A glutamate on a helix near the target's N-terminus sits in the thick of this binding site, ringed by aromatic side chains from the binder. The target is FabZ, a 3-hydroxyacyl-[acyl-carrier-protein] dehydratase from Actinomycetota, and the binder is a 112-residue nanobody. All structures and binding effects here are computed, not measured, and may be mistaken.

Target sequence: MTTHDPREFIPHRPPFLLVDTITELQPGVSGRGSYAVPHDLAILAGHFPDNPILPGVYQVEAIAQMGAAVVLSDERYAGSLPLFGGIDRARFRRVVRPGDVLELSIEMTSLSARAGKGQGRATVGGDLCADISLFFIIAPAGS

Starting nanobody: EVQLVESGGGLVQAGGSLRLSCVASGITVSGRFMAWYRQPPGNERDWVATINGGFTRYADSVKGRFTVSRDNAKNTLYLQMNSLEPEDTATYYCWDLRSKIWGQGTLVTVSS

Backbone model:
Amino acid sequence: MTTHDPREFIPHRPPFLLVDTITELQPGVSGRGSYAVPHDLAILAGHFPDNPILPGVYQVEAIAQMGAAVVLSDERYAGSLPLFGGIDRARFRRVVRPGDVLELSIEMTSLSARAGKGQGRATVGGDLCADISLFFIIAPAGS
Amino acid sequence: EVQLVESGGGLVQAGGSLRLSCVASGITVSGRFMAWYRQPPGNERDWVATINGGFTRYADSVKGRFTVSRDNAKNTLYLQMNSLEPEDTATYYCWDLRSKIWGQGTLVTVSS
Repeated sequence: MTTHDPREFIPHRPPFLLVDTITELQPGVSGRGSYAVPHDLAILAGHFPDNPILPGVYQVEAIAQMGAAVVLSDERYAGSLPLFGGIDRARFRRVVRPGDVLELSIEMTSLSARAGKGQGRATVGGDLCADISLFFIIAPAGS
Repeated sequence: EVQLVESGGGLVQAGGSLRLSCVASGITVSGRFMAWYRQPPGNERDWVATINGGFTRYADSVKGRFTVSRDNAKNTLYLQMNSLEPEDTATYYCWDLRSKIWGQGTLVTVSS
């Protein structure tokens, strides 16, 4: 059972890298990974003082980074840049806190030369925390 | 059956260079998502470099010193390692994403 460094697949880096490991990856199709919410994540001092809670939009971004890994690992999209085209739906079911380990999954529901759609989830201990529908614009390399 | 066979490791002085080779069989390396990893003695396997089509990525610790490439005619993936440092000492592994196959590794030792 081999885990992989997300940096081998995506250009994201600290402080805006929200995937610690990738545990399963089917290029262009689906992926799974994890993110352990650090106790010292800087934004938690302001969200909220004395009550640190991971903002829901960080779960969206973590899932989107998984989507970028799924797209960029596909040989057809080498060197491309998958960008947010939109968030079609986002539902947040449970509060996520420092020390929680988000288990991330995404499946591409459509993928073309210039655009993609994905369905993603984040769970903690098997409990659903976020359920997200994403739309990507895929900018080709060197265009 | 996919096989990846690394070679080119050895002992080299700090500041020196080596080129590692990964000869593939059962797949054609052209255009594929492939990577180099390394495992320092007593440590976990760390990502070093990725090639996908003509696009490459590098770990920060090797950026500017290492270059991944391939020779499609020889079905071989290369890692050119320049300006070697003692912390580059490790067993180096070739990896293919689609097959999930690792090579057996080649040992690089960098002495001061």

Numbering runs sequentially along each chain, not by an antibody scheme. The glutamate is the target's E8, which the binder's Y37 hydrogen-bonds and its F33 and W47 lean against. Each variant is built on and compared with the parent sequence, meaning the best design so far.

## Variant 1: position 57

If the binder takes on R57→I, its engagement with the target will likely be severely impaired. In the parent, this CDR2 arginine lies along the target's F9, I10 and P11, whereas the variant cannot be placed reliably. Isoleucine may look suited to that nonpolar patch, but it probably lacks arginine's reach.

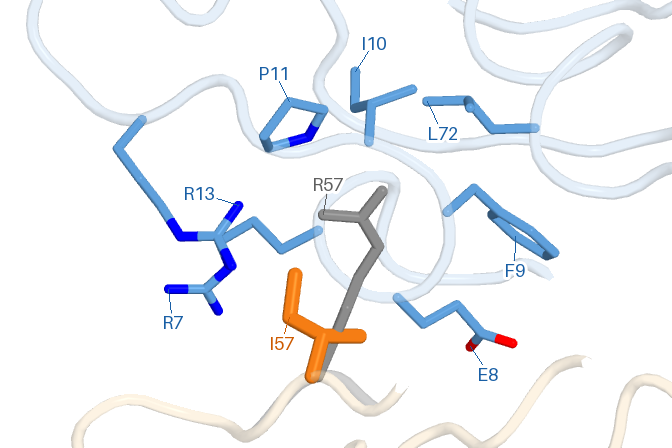
R57→I overlaid on the parent pose near target F9, I10 and P11, with the old side chain gray, the new one orange and target residues blue. In every panel, a dashed line is a polar contact in that particular model; the text goes by what most predictions agree on, which may be fewer bonds.

## Variant 2: positions 32 and 52

Edited by R32→K + N52→W, the binder is predicted to bind much less strongly, and no dependable pose emerges. Binder R32 rested against target E75, while N52 hydrogen-bonded to the backbone of target L72. Tryptophan could well crowd out that bond, though neither change is tested alone.

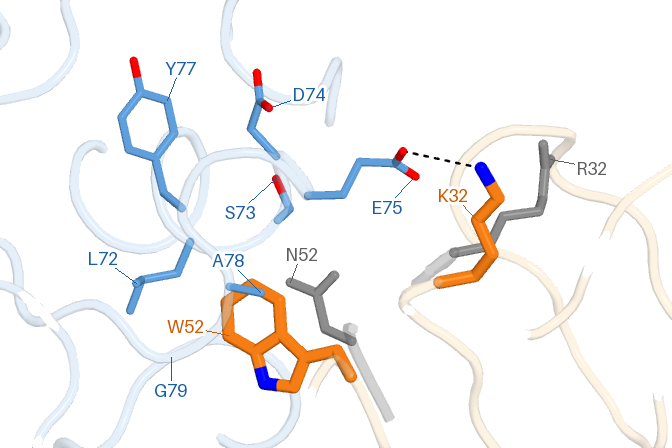
R32→K + N52→W beside target L72, E75 and A78.

## Variant 3: position 50

With T50→Y in place, the binder appears to fall far behind the parent in predicted binding. The small CDR2 threonine hydrogen-bonded to the backbone of target E8, and with tyrosine the pose becomes uncertain. The ring is probably too large to put its hydroxyl in the same spot.

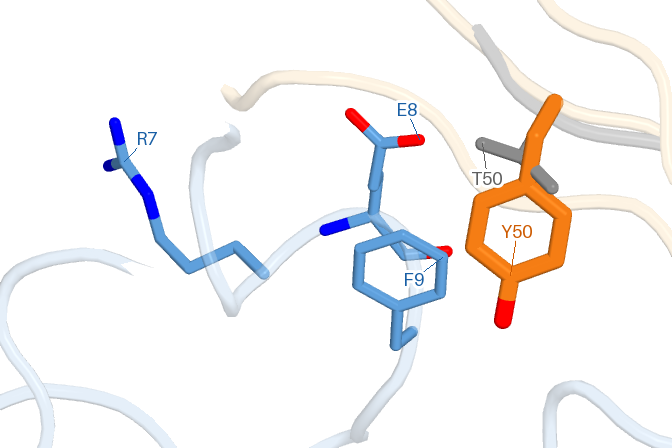
T50→Y overlaid on the parent pose near target R7, E8 and F9.

## Variant 4: position 53

Give the binder G53→R and its engagement will likely be enhanced. Glycine only grazed target A78, but arginine settles against it, and the binder's F55 also picks up target A141. The added CDR2 contact plausibly explains the gain, as no new salt bridge appears. This becomes the parent sequence.

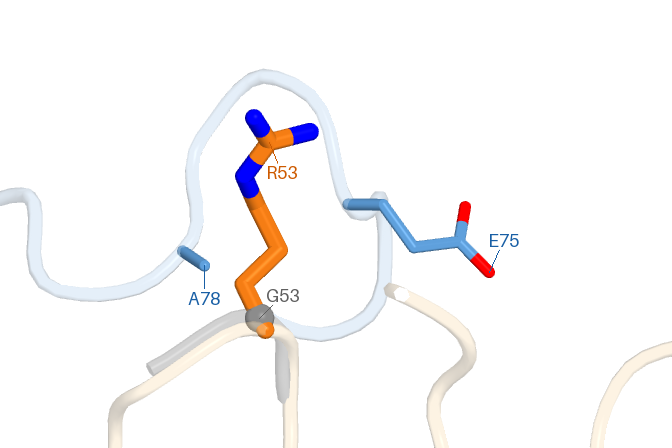
G53→R beside target E75 and A78.

## Variant 5: positions 32 and 55

After R32→H + F55→V, the binder is expected to bind more strongly. Position 32 in CDR1 only brushes target E75, both before and after. In CDR2, valine keeps target A78 but gives up phenylalanine's contacts with G79 and A141.

Meanwhile, binder N52 meets target E75, and binder R98 gains a salt bridge to target D74. A closer fit to this acidic loop may outweigh the lost surface, but the credit can't be split between the changes. Both are carried forward.

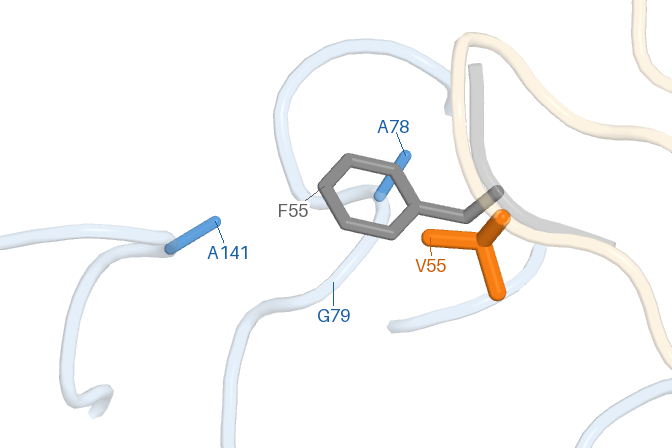
F55→V with target A78, G79 and A141.

## Variant 6: positions 33 and 97

Carrying F33→G + L97→T, the binder is predicted to underperform the parent badly, with no trustworthy placement. Binder F33 covered target F9 and S73, and L97 in CDR3 nestled against L25, P27 and S73. Together the changes strip much of the hydrophobic bulk from this area, a likely cause of the drop.

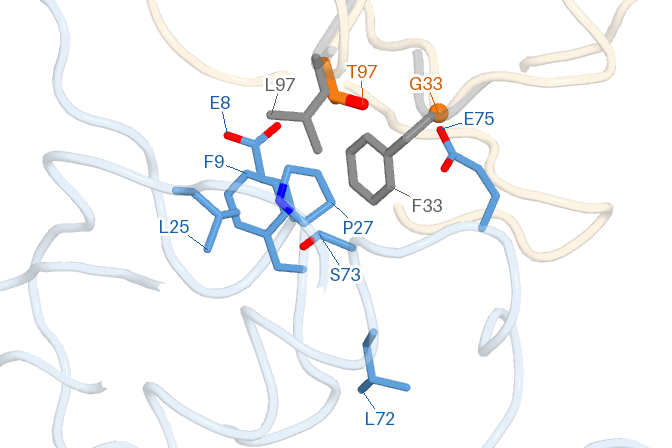
F33→G + L97→T overlaid on the parent pose near target F9, L25, P27 and S73.

## Variant 7: position 99

With S99→N, engagement will likely be impaired. Neither residue keeps a steady contact with the target, so the effect seems indirect, perhaps through CDR3's shape. Binder V55 gains target G79, but binder N52, L97 and R98 let go of target E75, S73 and P27, respectively.

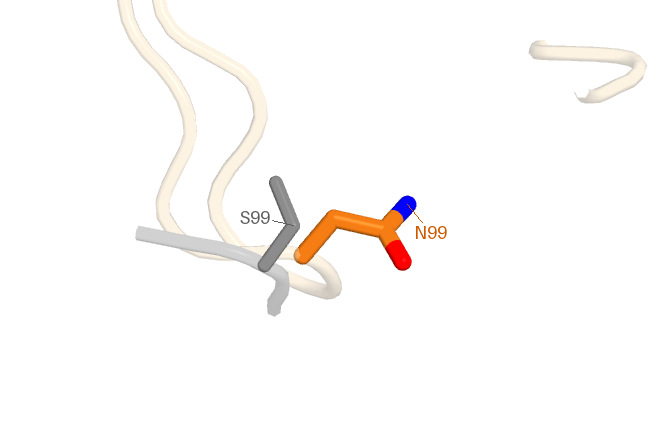
S99→N, with no target residue close enough to draw.

## Variant 8: position 53

If the binder is edited by R53→W, it is expected to bind far less strongly. Arginine's contact with target A78 gives way to an unsettled pose. Since glycine was workable and arginine better, the rigid indole presumably fails to fit where a flexible chain can bend aside.

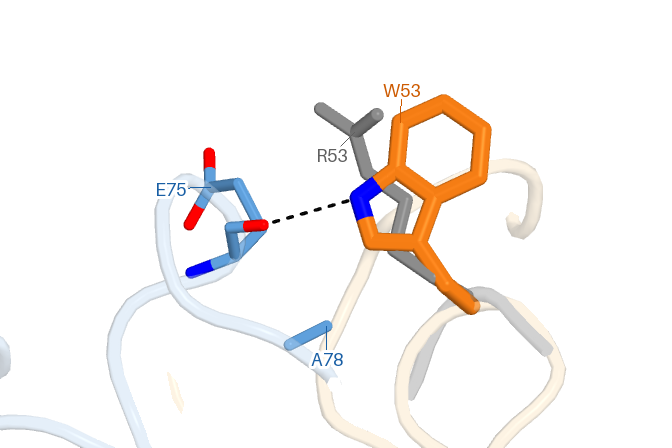
R53→W near target E75 and A78.

## Variant 9: position 97

With L97→F in place, predicted binding falls well short of the parent's. Leucine sat against target L25, P27 and S73, while phenylalanine turns to H4 and F9 instead. Neighboring binder R98 also stops leaning on target P27 and E75. The ring apparently doesn't fit leucine's niche and disturbs CDR3 in finding another.

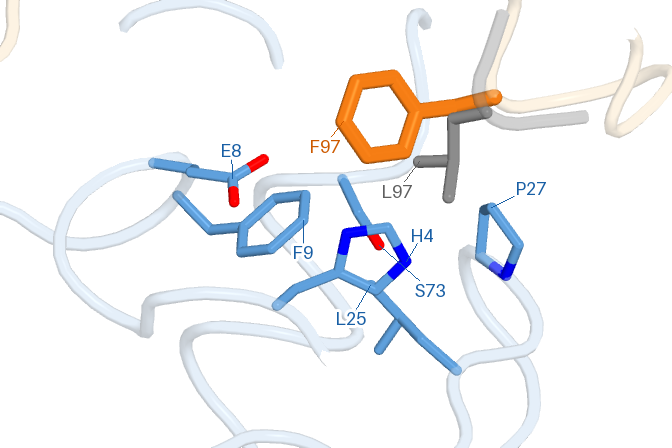
L97→F among target H4, F9, L25, P27 and S73.

## Variant 10: position 31

Taking on G31→R will likely weaken engagement. An arginine in CDR1 might seem a natural partner for target E75, but it only skims that residue, as glycine did. Binder R98 also loses its salt bridge to target D74, which may account for the decline.

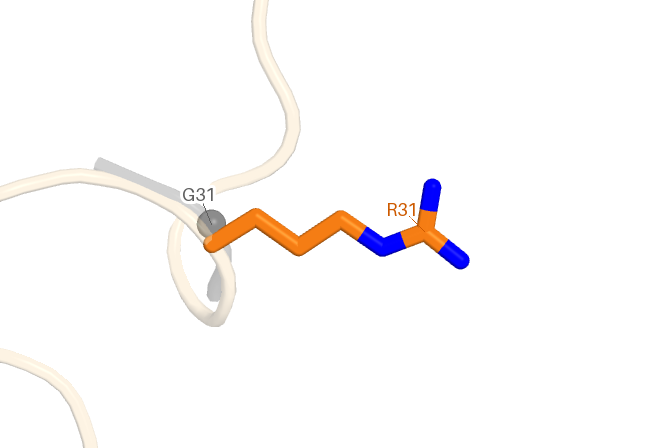
G31→R, with no target residue near enough to be shown.

## Variant 11: positions 52 and 57

Changed by N52→S + R57→Y, the binder should bind much more weakly, and its modelled position is unreliable. Binder N52 bonded to the target's L72 backbone and touched E75, while R57 ran along target E8 to P11. Tyrosine removes a positive charge close to target R13, yet any relief is seemingly outweighed. Serine may be too short for the backbone bond, but either change could be responsible.

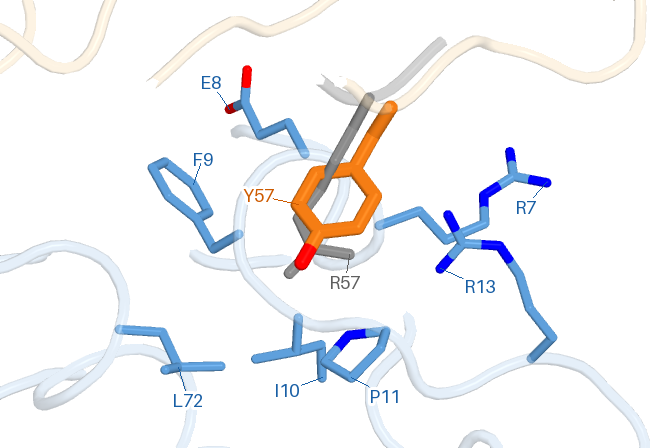
R57→Y near target F9, I10, P11 and R13.

## Variant 12: position 53

With R53→I, the binder appears to trail the parent by a wide predicted margin. Arginine lay against target A78, but isoleucine yields no convincing complex. Alongside the tryptophan result, this suggests that stiff, bulky hydrophobes suit the position poorly, even next to an alanine.

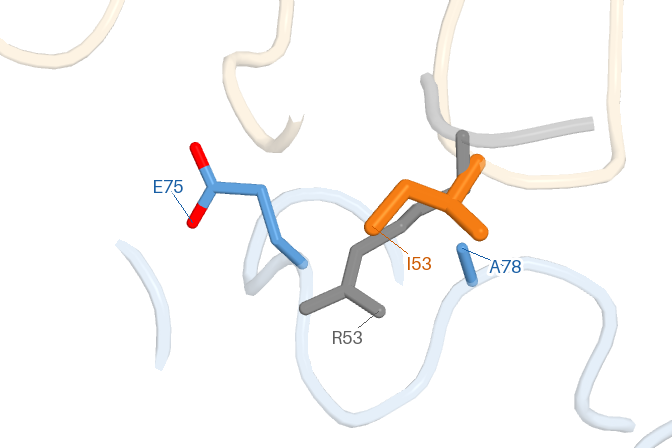
R53→I overlaid on the parent pose near target E75 and A78.

## Variant 13: position 98

If the binder takes on R98→I, engagement will likely be sharply impaired, and the pose is left in doubt. This CDR3 arginine formed salt bridges with target D74 and E75 and rested on P27. Isoleucine has neither the charge nor the length to pair with those carboxylates, which probably explains the loss.

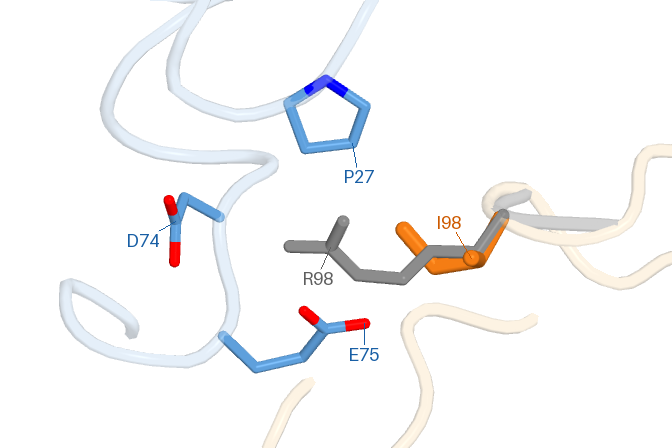
R98→I overlaid on the parent pose near target P27, D74 and E75.

## Variant 14: position 95

Edited by W95→H, the binder is predicted to bind far less strongly. The CDR3 tryptophan pressed against target H4, which the smaller histidine hardly reaches. Binder L97 gains target F9, but N52 loses its bond to the target's L72 backbone, and R98 loses target P27 and the D74 salt bridge. The large ring may help set the whole binder's angle.

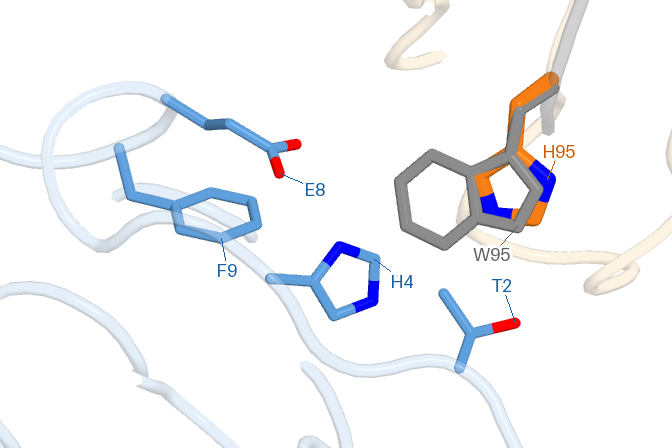
W95→H near target T2, H4, E8 and F9.

## Variant 15: positions 55 and 98

With V55→Q + R98→Y in place, the binder is predicted to lag far behind the parent and has no well-defined pose. Binder V55 touched target A78, and R98 paired with target D74 and E75. Losing that charge is the likelier cause, given the isoleucine result, though glutamine's share is unknown.

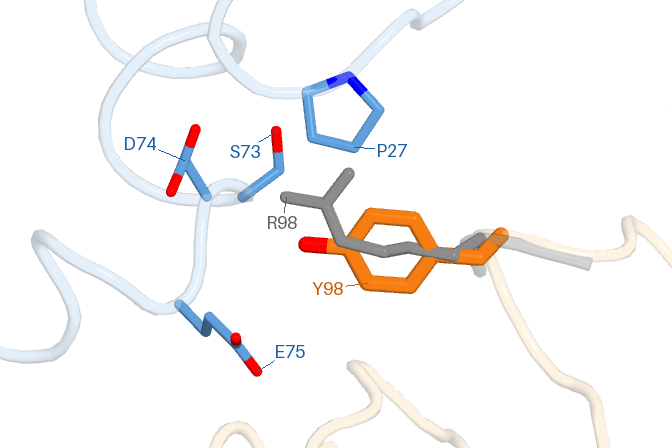
R98→Y near target P27, S73, D74 and E75.

## Variant 16: position 35

Adopting A35→V will likely enhance engagement. At this CDR1 position, valine, like alanine, makes only glancing contact with target E8. Binder T50 regains its hydrogen bond to the E8 backbone, which had lapsed along the way, while binder R57 comes off E8. The extra bulk may help seat its neighbors, though the contacts don't settle that. The change is kept.

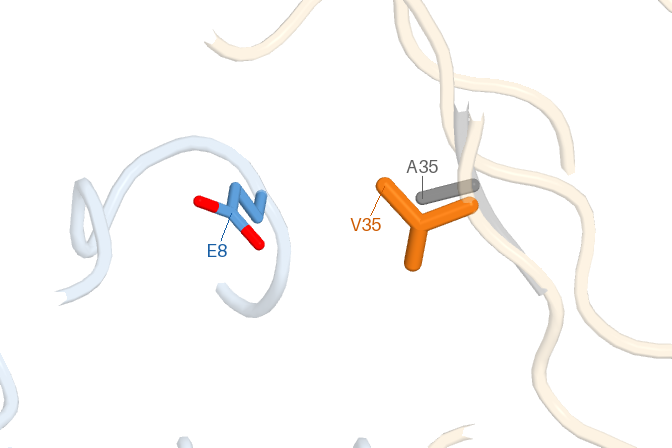
A35→V next to target E8.

## What this target wants

The best design carries R32→H + A35→V + G53→R + F55→V and is predicted to bind far better than the start, with a confidently modelled interface.

Best sequence: EVQLVESGGGLVQAGGSLRLSCVASGITVSGHFMVWYRQPPGNERDWVATINRGVTRYADSVKGRFTVSRDNAKNTLYLQMNSLEPEDTATYYCWDLRSKIWGQGTLVTVSS

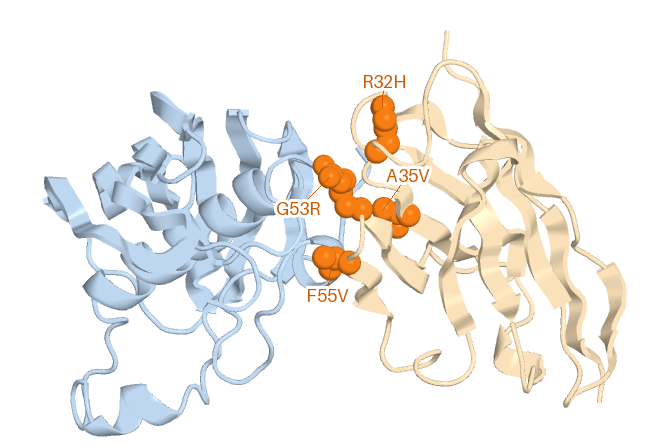
The whole final complex, with the target pale blue, the binder pale orange and side chains that differ from the start as orange spheres.

Around the target's H4 to F9 stretch, the predictions favor a large aromatic at binder position 95 and a small hydrogen-bonding residue at 50, with valine at 35. Binder F33, Y37 and W47 complete that surface, although none was changed alone. Next door, target I10 and P11 appear to prefer a long arginine at 57, despite the like charge of target R13.

At the target's acidic D74 and E75, the predictions favor arginine at 98. Beside it, leucine at 97 fits against target L25, P27 and S73. Binder N52 and K100 supply hydrogen bonds to the target's L72 and L25 backbones, though neither was tested on its own. Target A78 is best met by a flexible arginine at 53, and valine at 55 appears sufficient.

The predictions argue against rings at 50, 53 or 97, isoleucine at 53 or 57, shrinking W95 and neutralizing R98. Even binder G31 and S99, which have little or no direct contact, fare better as they are than with the larger residues tried.